# Nanobody substitutions against an Aliagarivorans cupin domain-containing protein

Target sequence: MVKHILMRTTEQGSELLEQAVPKSEPIALPQANAEPAPLTGWSSRMVEDMGLSMLKLTITEDAAEFPIHSSDEPWLAYVVCGQGTLYSGSHQQDKGTGIEYQAGDYISFEANTPHGWLNRANYSEILFVKKSK

Starting nanobody (VHH) sequence: QVQLQESGGGLVQAGGSLRLSCAASERIGSNTFIGWFRQAPGREREFLAQIFIGISATYYAESVKDRTTISRDNAKNTVYLEMNNLNADDTGIYFCAAYRYPDADSDEPIIYWGQGTQVTVSS

Computed backbone of the complex, before any changes:
């Protein structure tokens, strides 16, 4: 079980708190004429604390392409492991320049920047951080 | 149990715009998606747009992407759908839904549907 450990300052020194982090859940991506369905191979887990949100994407070998999408919030990402192609573009049929990413890379997303992903590894993890709302 | 209530439907002139609201009875969790769907008479329900609440990531059906915007107001627990340049084919019942897949080993979603709101585009 993944834990969220919180160290707090007290008048007497420090206090240890812990809580379980919910397990990763598949990302939903509906088809045009169907109810929501999971996007094969993509799942996420999020923790929020101290004015920050931290999201971990887990991507498996059979992952489908993550189509062009955007967020209205800026994000800073770190590629924990794996590799793939990050695409720019306004929508799926108009994909722009792709750039390869790999473990150890950092990626910054300005708000409202359309992008998509193609995983090229047997397993990838990407960590994202933003300010909490 | 979260309850969803759509509002903002009604009669709209062709070429006009709509703005629908999906109000949630309680705060929507960060792992939850809110989607907008519609169903025309005699047709299957179709997906329009969704937002992933925790990261405000938006995704649109290609058929409506160029005239549709999904957005939210965190303070009001409300998600909006705006659509421009309406035509008769846009007539139907519009639904919002809240959904997530809590178990990677199961295809069973947790999904809550709103009651729907009628939009009629006059010709």
């Amino acid at each position: 079980m993944v834990k969220h450990i919180l160290m707090r300052t007290t008048e007497q020194g420090s206090e240890l708190l812990e809580q379980a982090v919910p397990k990763s859940e598949p990302i939903a991506l509906p088809q045009a004429n169907a109810e929501p369905a999971p996007l094969t191979g993509w799942s996420s887990r999020m923790v929020e604390d101290m004015g920050l949100s931290m999201l971990k994407l887990t991507i498996t070998e059979d992952a489908a392409e993550f189509p062009i999408h955007s967020s209205d919030e800026p994000w800073l990402a770190y590629v924990v492991c794996g590799q793939g192609t990050l695409y720019s573009g306004s929508h799926q049929q108009d994909k722009g320049t792709g750039i390869e990413y790999q473990a150890g890379d950092y990626i910054s997303f300005e708000a409202n920047t359309p992008h998509g992903w193609l995983n090229r590894a047997n397993y990838s993890e990407i960590l994202f951080v933003k300010k909490s709302k | 149990q979260v309850q969803l209530q759509e509002s903002g439907g009604g009669l709209v002139q062709a070429g006009g715009s709509l703005r629908l609201s999906c109000a949630a009875s309680e705060r929507i969790g960060s792992n939850t998606f809110i989607g907008w769907f519609r169903q025309a008479p005699g047709r299957e329900r179709e997906f329009l747009a969704q937002i992933f609440i925790g990261i405000s990531a938006t995704y649109y059906a290609e058929s409506v992407k160029d005239r549709t915007t999904i957005s939210r107001d965190n303070a009001k627990n409300t998600v909006y759908l705006e659509m421009n340049n309406l035509n008769a084919d846009d007539t139907g019942i519009y639904f919002c839904a809240a959904y997530r897949y809590p178990d990677a080993d199961s295809d069973e979603p947790i999904i809550y549907w709103g009651q729907g709101t009628q939009v009629t585009v006059s010709s």

The site on this cupin domain-containing protein includes a proline-rich loop from target Glu25 to Pro38, a stretch from target Pro67 to Trp75 carrying two acidic residues, and a loop around target His91. Numbering is sequential along each chain, with no antibody scheme.

All structures and effects on binding described here come from computation, not experiment. Each variant is built on and compared with the baseline, the best design so far. Substitutions are always in the binder, and target residues are marked as such.

## Tyr101 to Arg

Tyr101, in CDR3, lies against target Pro26, Ala28, Ala37 and Pro38 and hydrogen-bonds to the backbone of target Pro36. The Arg variant is predicted to be a far weaker binder than the baseline and is dropped. It yields no reliable bound structure, but a flexible, charged chain probably replaces a ring poorly on this nonpolar surface.

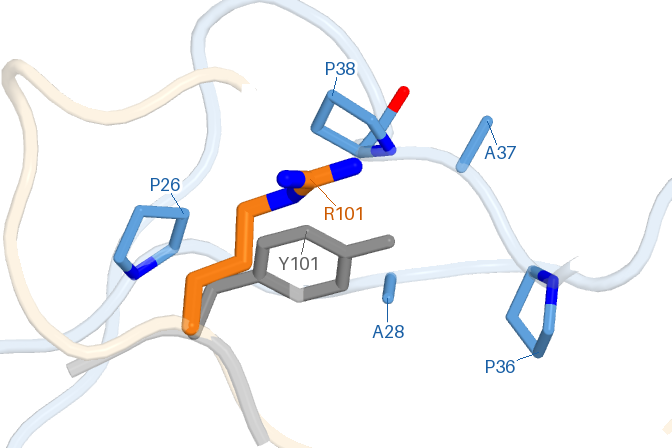
Tyr101 to Arg, with the old side chain in gray, the new one in orange, and target Pro26, Ala28, Pro36, Ala37 and Pro38 in blue. In every panel, a dashed line is a polar contact in that particular model; the discussion ignores those that don't recur across predictions.

## Gln50 to Asn, Ser56 to Gly, Tyr59 to Trp

In CDR2, Gln50 hydrogen-bonds to the target Ala28 backbone and touches target Pro30, Ser56 bonds to target Asp72 and Glu73, and Tyr59 rests on target Leu29 and Pro67. Adding these substitutions should make binding far weaker, so the baseline stands. The model cannot place this binder confidently. A shorter amide or a bulkier ring may fit badly, but the effects are not separated.

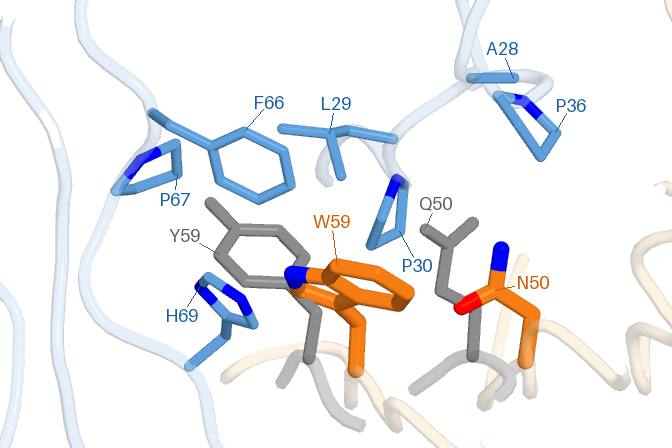
Tyr59 to Trp and Gln50 to Asn, near target Ala28, Leu29, Pro30 and Pro67.

## Ser30 to Thr

Ser30, in CDR1, only grazes target Met46. If we introduce Thr, we expect steady binding, and Ser stays. The added methyl group likely explains closer contact with target Met46, while Lys65 loses its hydrogen bond to target Ser90 and Trp113 leaves target Glu35.

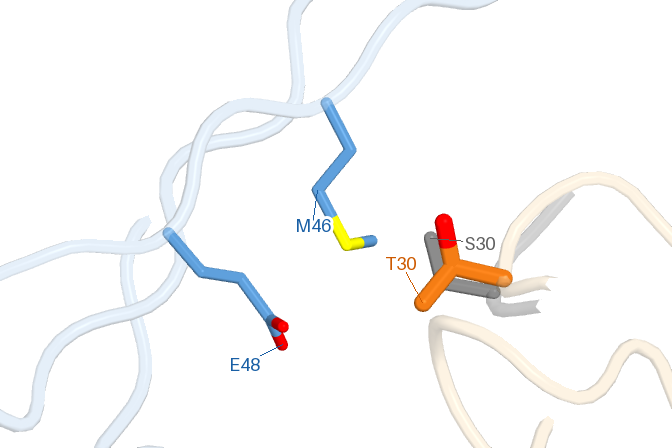
Ser30 to Thr, beside target Met46 and Glu48.

## Phe52 to Met

Phe52, in CDR2, makes marginal contact with target Ser44. Met is likely neutral for predicted binding and is not kept. It touches that serine just as lightly, suggesting that either hydrophobic side chain serves here.

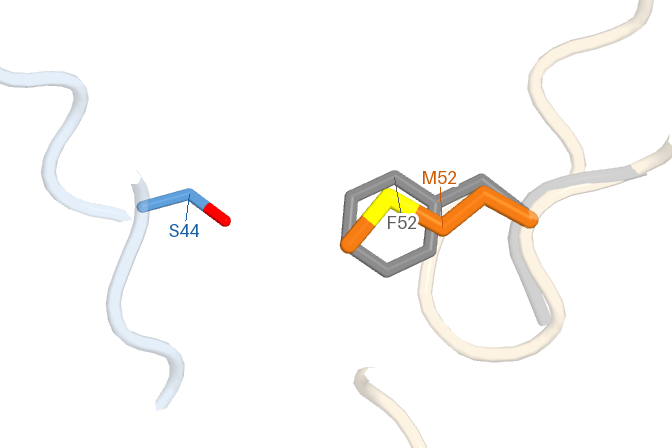
Phe52 to Met, beside target Ser44.

## Ser56 to Leu, Thr58 to Ile, Tyr59 to Ser

Ser56 and Thr58 pair their backbones with target Asp72 and Ser70, respectively, and Tyr59 covers target Leu29 and Pro67. These substitutions together yield a much looser binder in the prediction and are discarded. No dependable structure emerges. Leucine beside acidic residues and the loss of the tyrosine ring are both plausible causes.

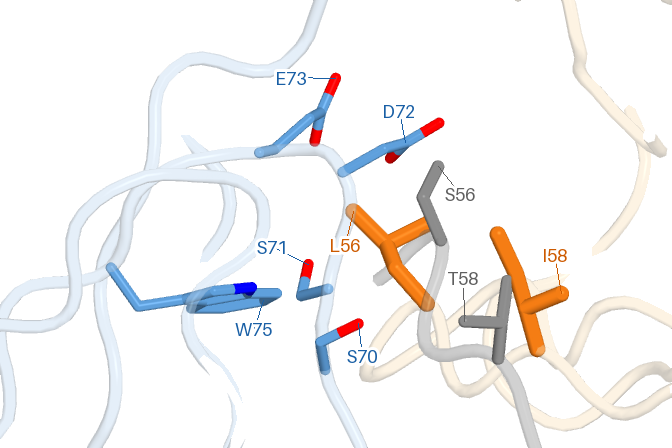
Ser56 to Leu and Thr58 to Ile, with target Ser70, Ser71, Asp72, Glu73 and Trp75.

## Gln50 to Tyr, Pro102 to Ser, Ile111 to Val

Gln50 contacts target Ala28 and Pro30, while in CDR3 Pro102 brushes target Glu25 and Ile111 leans on target Pro36. The computed effect of this combination is strongly unfavorable, and it is dropped. The binding geometry is uncertain. Tyrosine may crowd the loop that glutamine bonded to, though any of the three could contribute.

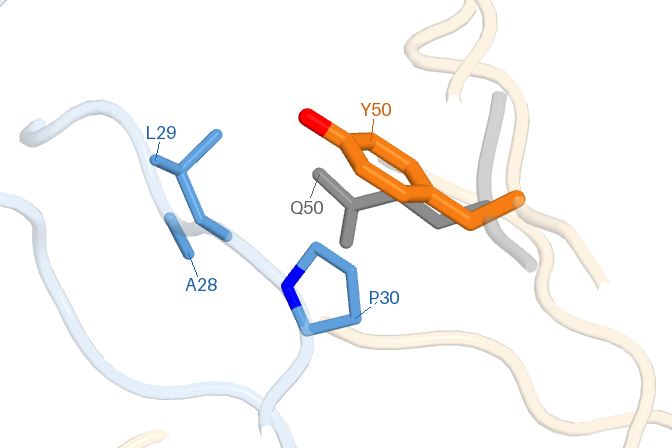
Gln50 to Tyr, with target Ala28, Leu29 and Pro30.

## Ala57 to Ser

Ala57, in CDR2, lightly touches target Ser70 and Ser71. The Ser variant is predicted to bind about as well as the baseline, so Ala remains. Serine hydrogen-bonds to the target Ser70 backbone, Tyr99 reaches target Pro30, and Trp113 leaves target Glu35. The new bond may only repay the cost of taking the hydroxyl out of water.

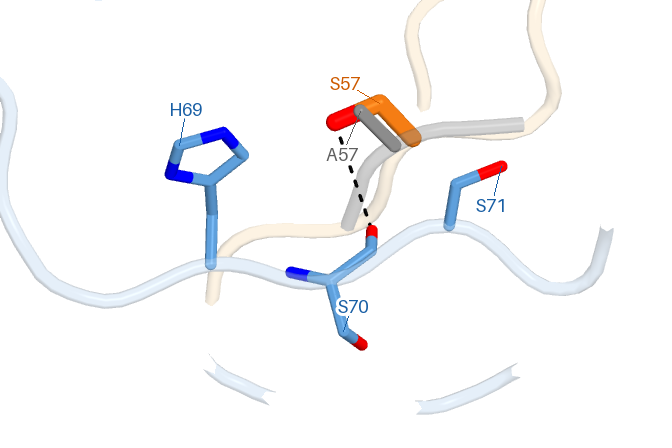
Ala57 to Ser, with target His69, Ser70 and Ser71.

## Tyr99 to Trp

Tyr99, in CDR3, sits against target Ala28 and Pro36. Putting Trp here should make binding weaker, and Tyr is retained. With no trustworthy model of the complex, one can only infer that the larger indole fits this part of the loop less well.

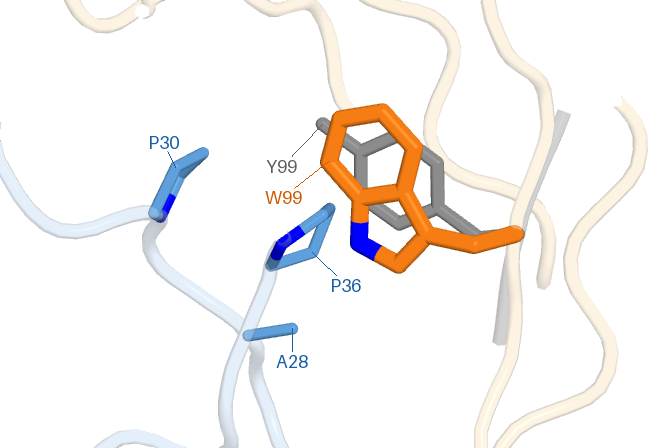
Tyr99 to Trp, with target Ala28, Pro30 and Pro36.

## Tyr99 to Arg, Tyr101 to Met, Asp103 to Gly

The two tyrosines cover the target's proline-rich loop, and nearby Asp103 grazes target Pro26. If we introduce all three substitutions, we expect much looser binding, so the baseline holds. The new contacts cannot be assigned reliably, but removing two rings from that loop is the likeliest cause.

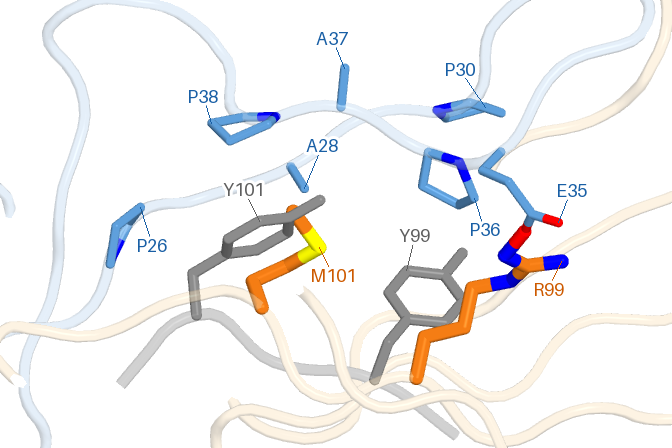
Tyr101 to Met and Tyr99 to Arg, near target Pro26, Ala28, Pro30, Pro36 and Pro38.

## Thr58 to Tyr

Thr58 holds target Ser70 through a hydrogen bond between their backbones. Tyr is likely beneficial for predicted binding and enters the baseline. That bond survives, while the ring lies along target Ser70, Ser71 and Asp72 and the residue hydrogen-bonds to target Asn112. Elsewhere, Tyr99 gains target Pro30 and Trp113 loses target Glu35. Both shifts also accompany the neutral Ala57 to Ser, so the gain probably comes from tyrosine's own reach and surface.

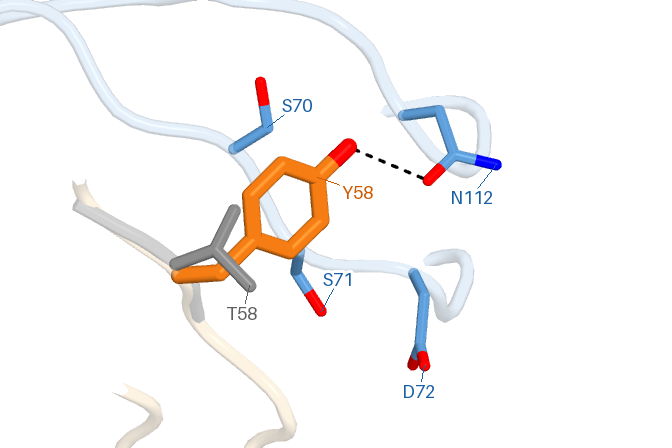
Thr58 to Tyr, with target Ser70, Ser71, Asp72 and Asn112.

## Asp103 to Gly

Asp103 has no consistent target contact in this baseline. Gly here yields a tighter binder in the model and is carried forward. It only skims target Ser24 and Glu25, while Trp113 settles on target Pro36. The direct contacts explain little, though added flexibility or less negative charge near target Glu25 might help.

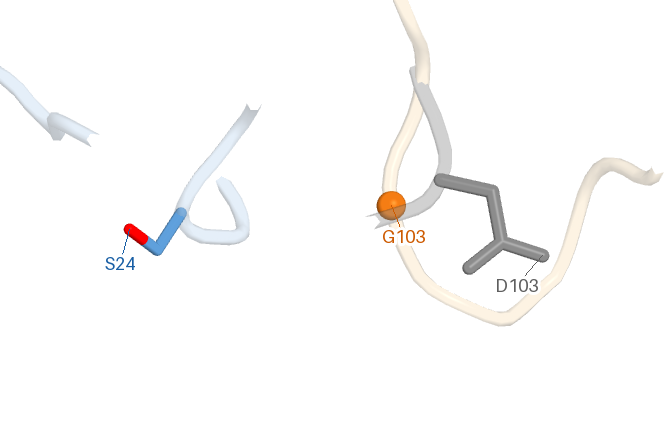
Asp103 to Gly, beside target Ser24.

## Asn31 to Arg, Ser56 to Gly, Gly103 to Asp

Asn31, in CDR1, rests on target Glu25, Ser56 hydrogen-bonds to target Asp72 and Glu73, and Gly103 skims target Ser24 and Glu25. The predicted effect is favorable, and all three substitutions join the baseline, restoring Asp103.

Arg31 still rests on target Glu25, Gly56 keeps only the backbone bond to target Asp72, and Asp103 grazes target Pro26. The binder's framework Arg72 gains salt bridges to target Asp72 and Glu73, the Ile55 backbone bonds to target Trp75, and Trp113 leaves target Pro36. Removing the serine side chain may open the acidic pair to Arg72, although this variant alone cannot assign credit.

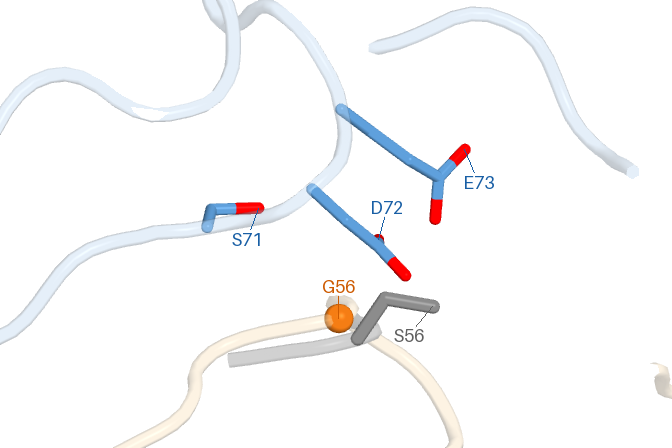
Ser56 to Gly, with target Ser71, Asp72 and Glu73.

## Ser30 to Leu, Gly56 to His, Tyr99 to Ile

Ser30 is just within reach of target Met46, Gly56 pairs with the target Asp72 backbone, and Tyr99 covers target Ala28, Pro30 and Pro36. This variant is predicted to be a far weaker binder than the baseline and is set aside. Its placement on the target is unresolved. Crowding at position 56 and loss of the ring at 99 could each contribute.

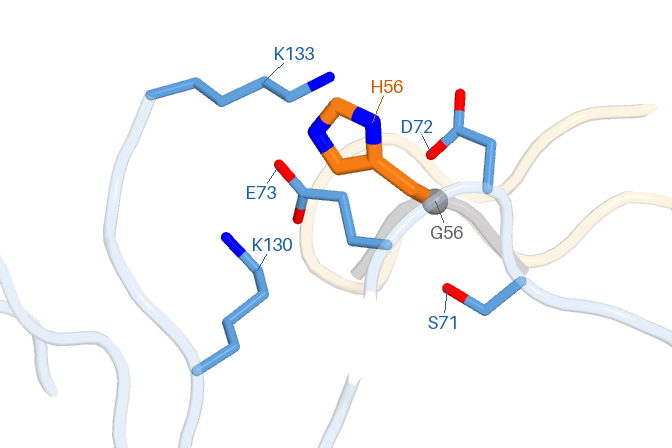
Gly56 to His, with target Ser71, Asp72, Glu73, Lys130 and Lys133.

## Gly56 to Ser

Gly56 meets target Asp72 through its backbone alone. Adding back Ser should make binding weaker, so Gly stays. Serine gains hydrogen bonds to target Ser71 and Asp72 and touches target Glu73, yet binder Arg72 loses its salt bridge to target Asp72 and Ile55 loses its bond to target Trp75. This single change supports the idea that glycine helps by letting other residues make more valuable contacts.

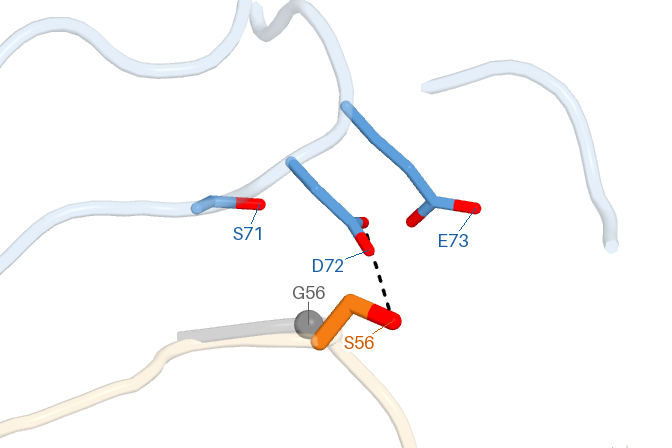
Gly56 to Ser, with target Ser71, Asp72 and Glu73.

## Ile34 to Val, Tyr101 to Phe, Pro102 to Phe

Ile34, in CDR1, has no stable target contact. Tyr101 lies on the proline-rich loop, bonding to the backbones of target Pro36 and Ala37, and Pro102 brushes target Glu25. If we introduce these substitutions, we expect tighter binding, and the variant becomes the baseline.

Phe101 gives up the hydrogen bonds but covers target Pro26, Ala28, Pro36, Ala37 and Pro38, suggesting that the ring matters more than the hydroxyl. Phe102 presses on target Glu25, and Val34 stays out of contact. Arg45 bridges to target Glu35 and Trp113 regains target Pro36, while Gln50 and Ile111 lose packing against target Pro30 and Pro36, respectively. No single substitution can be credited.

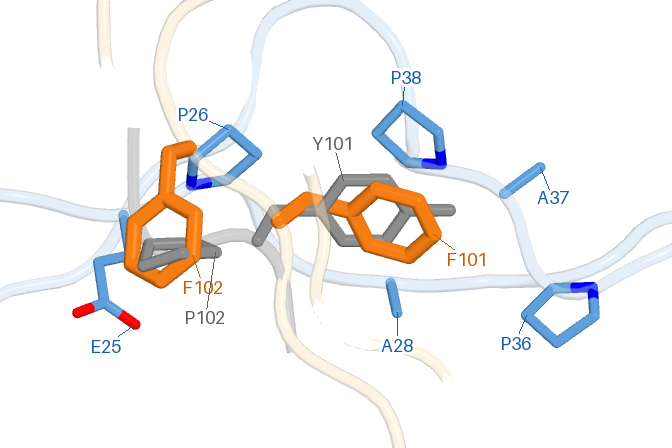
Tyr101 to Phe and Pro102 to Phe, with target Glu25, Pro26, Ala28, Pro36, Ala37 and Pro38.

## Phe33 to His

Phe33, in CDR1, lies against target Ile27 and Ala28. His is likely neutral for modelled binding and is not adopted. It keeps both contacts and hydrogen-bonds to the target Ala28 backbone, while Phe52 loses contact with target Ile27. The gain and loss may cancel.

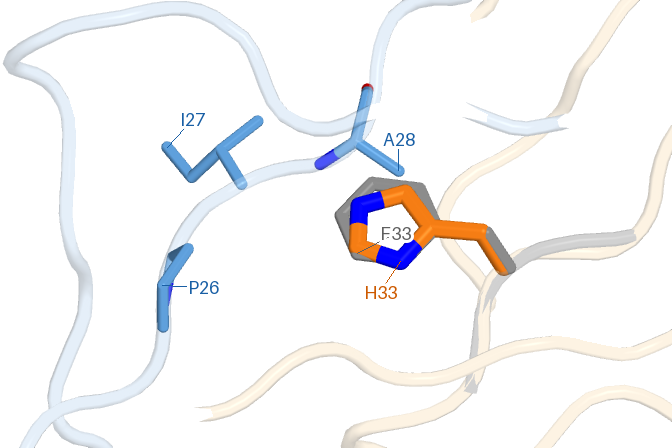
Phe33 to His, with target Pro26, Ile27 and Ala28.

## Ile51 to Ser

Ile51, in CDR2, scarcely reaches target Asp72. Ser here yields a binder computed to be about equivalent to the baseline, which is unchanged. Serine makes no lasting target contact, and the salt bridge from Arg45 to target Glu35 disappears. This position seems to contribute little directly.

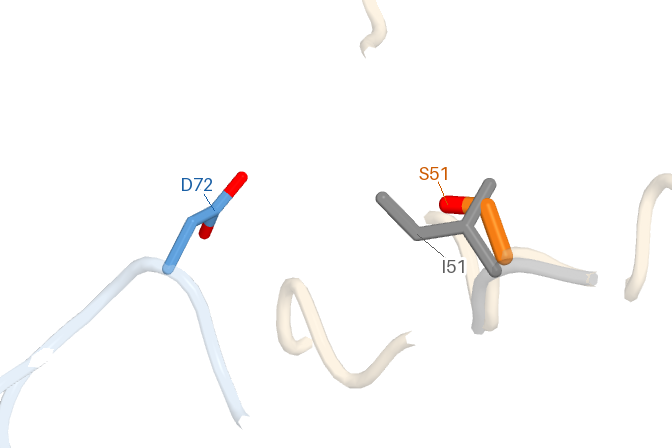
Ile51 to Ser, beside target Asp72.

## Phe33 to Gln

Phe33 presents its ring to target Ile27 and Ala28. Gln has essentially no predicted effect, and Phe remains. Glutamine loses target Ile27 but touches target Ala28 and bonds to its backbone, while Arg31 gains a bond to the target Ser44 backbone. As with histidine, polar contact appears to make up for lost packing.

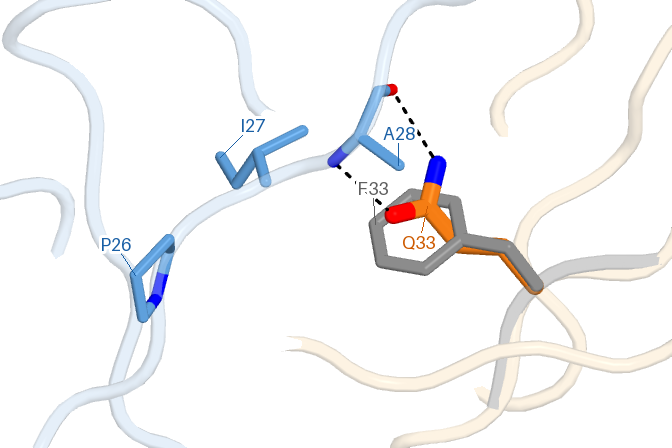
Phe33 to Gln, with target Pro26, Ile27 and Ala28.

## The resulting design

Best sequence overall: QVQLQESGGGLVQAGGSLRLSCAASERIGSRTFVGWFRQAPGREREFLAQIFIGIGAYYYAESVKDRTTISRDNAKNTVYLEMNNLNADDTGIYFCAAYRFFDADSDEPIIYWGQGTQVTVSS

This design carries Asn31 to Arg, Ile34 to Val, Ser56 to Gly, Thr58 to Tyr, Tyr101 to Phe and Pro102 to Phe. It is predicted to bind far better than the starting nanobody, and its interface is modelled with confidence.

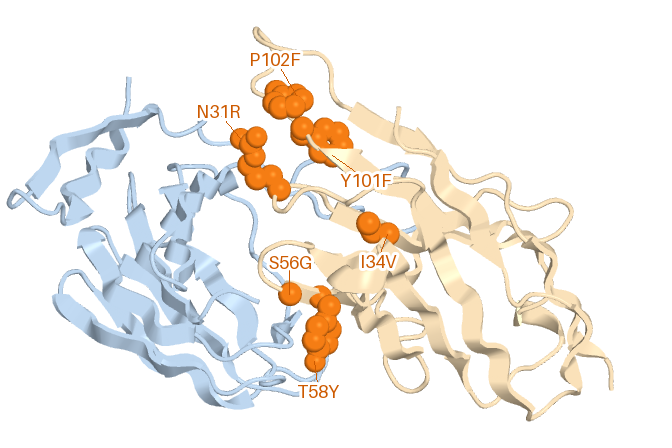
The whole final complex, with the target in pale blue, the binder in pale orange, and side chains that differ from the start as orange spheres.

## What this target wants from a binder

On the target's proline-rich loop, the predictions favor single aromatic rings: Tyr at binder position 99 and Phe or Tyr at 101. Framework Phe37 and Phe47 add nonpolar contact, and Gln50 bonds to the loop's backbone. In the final model, Arg31 and Arg100 form salt bridges with target Glu25, with Phe102 alongside.

Along target Ser70 to Trp75, they favor backbone hydrogen bonds from binder positions 55, 56 and 58. Tyr58 adds surface and reaches target Asn112, while Gly56 apparently lets binder Arg72 engage both acidic residues. Ile55 and Tyr59 pack on either side.

Binder positions 30, 33, 51, 52 and 57 tolerate the single substitutions tried, and an extra hydrogen bond alone does not ensure a predicted gain. The predictions argue against Arg at 101, Trp at 99 and a return to Ser at 56. Less certainly, because these occur only in combinations, they also disfavor bulky residues at 56, nonaromatic residues at 99, and replacing Gln50 or Tyr59.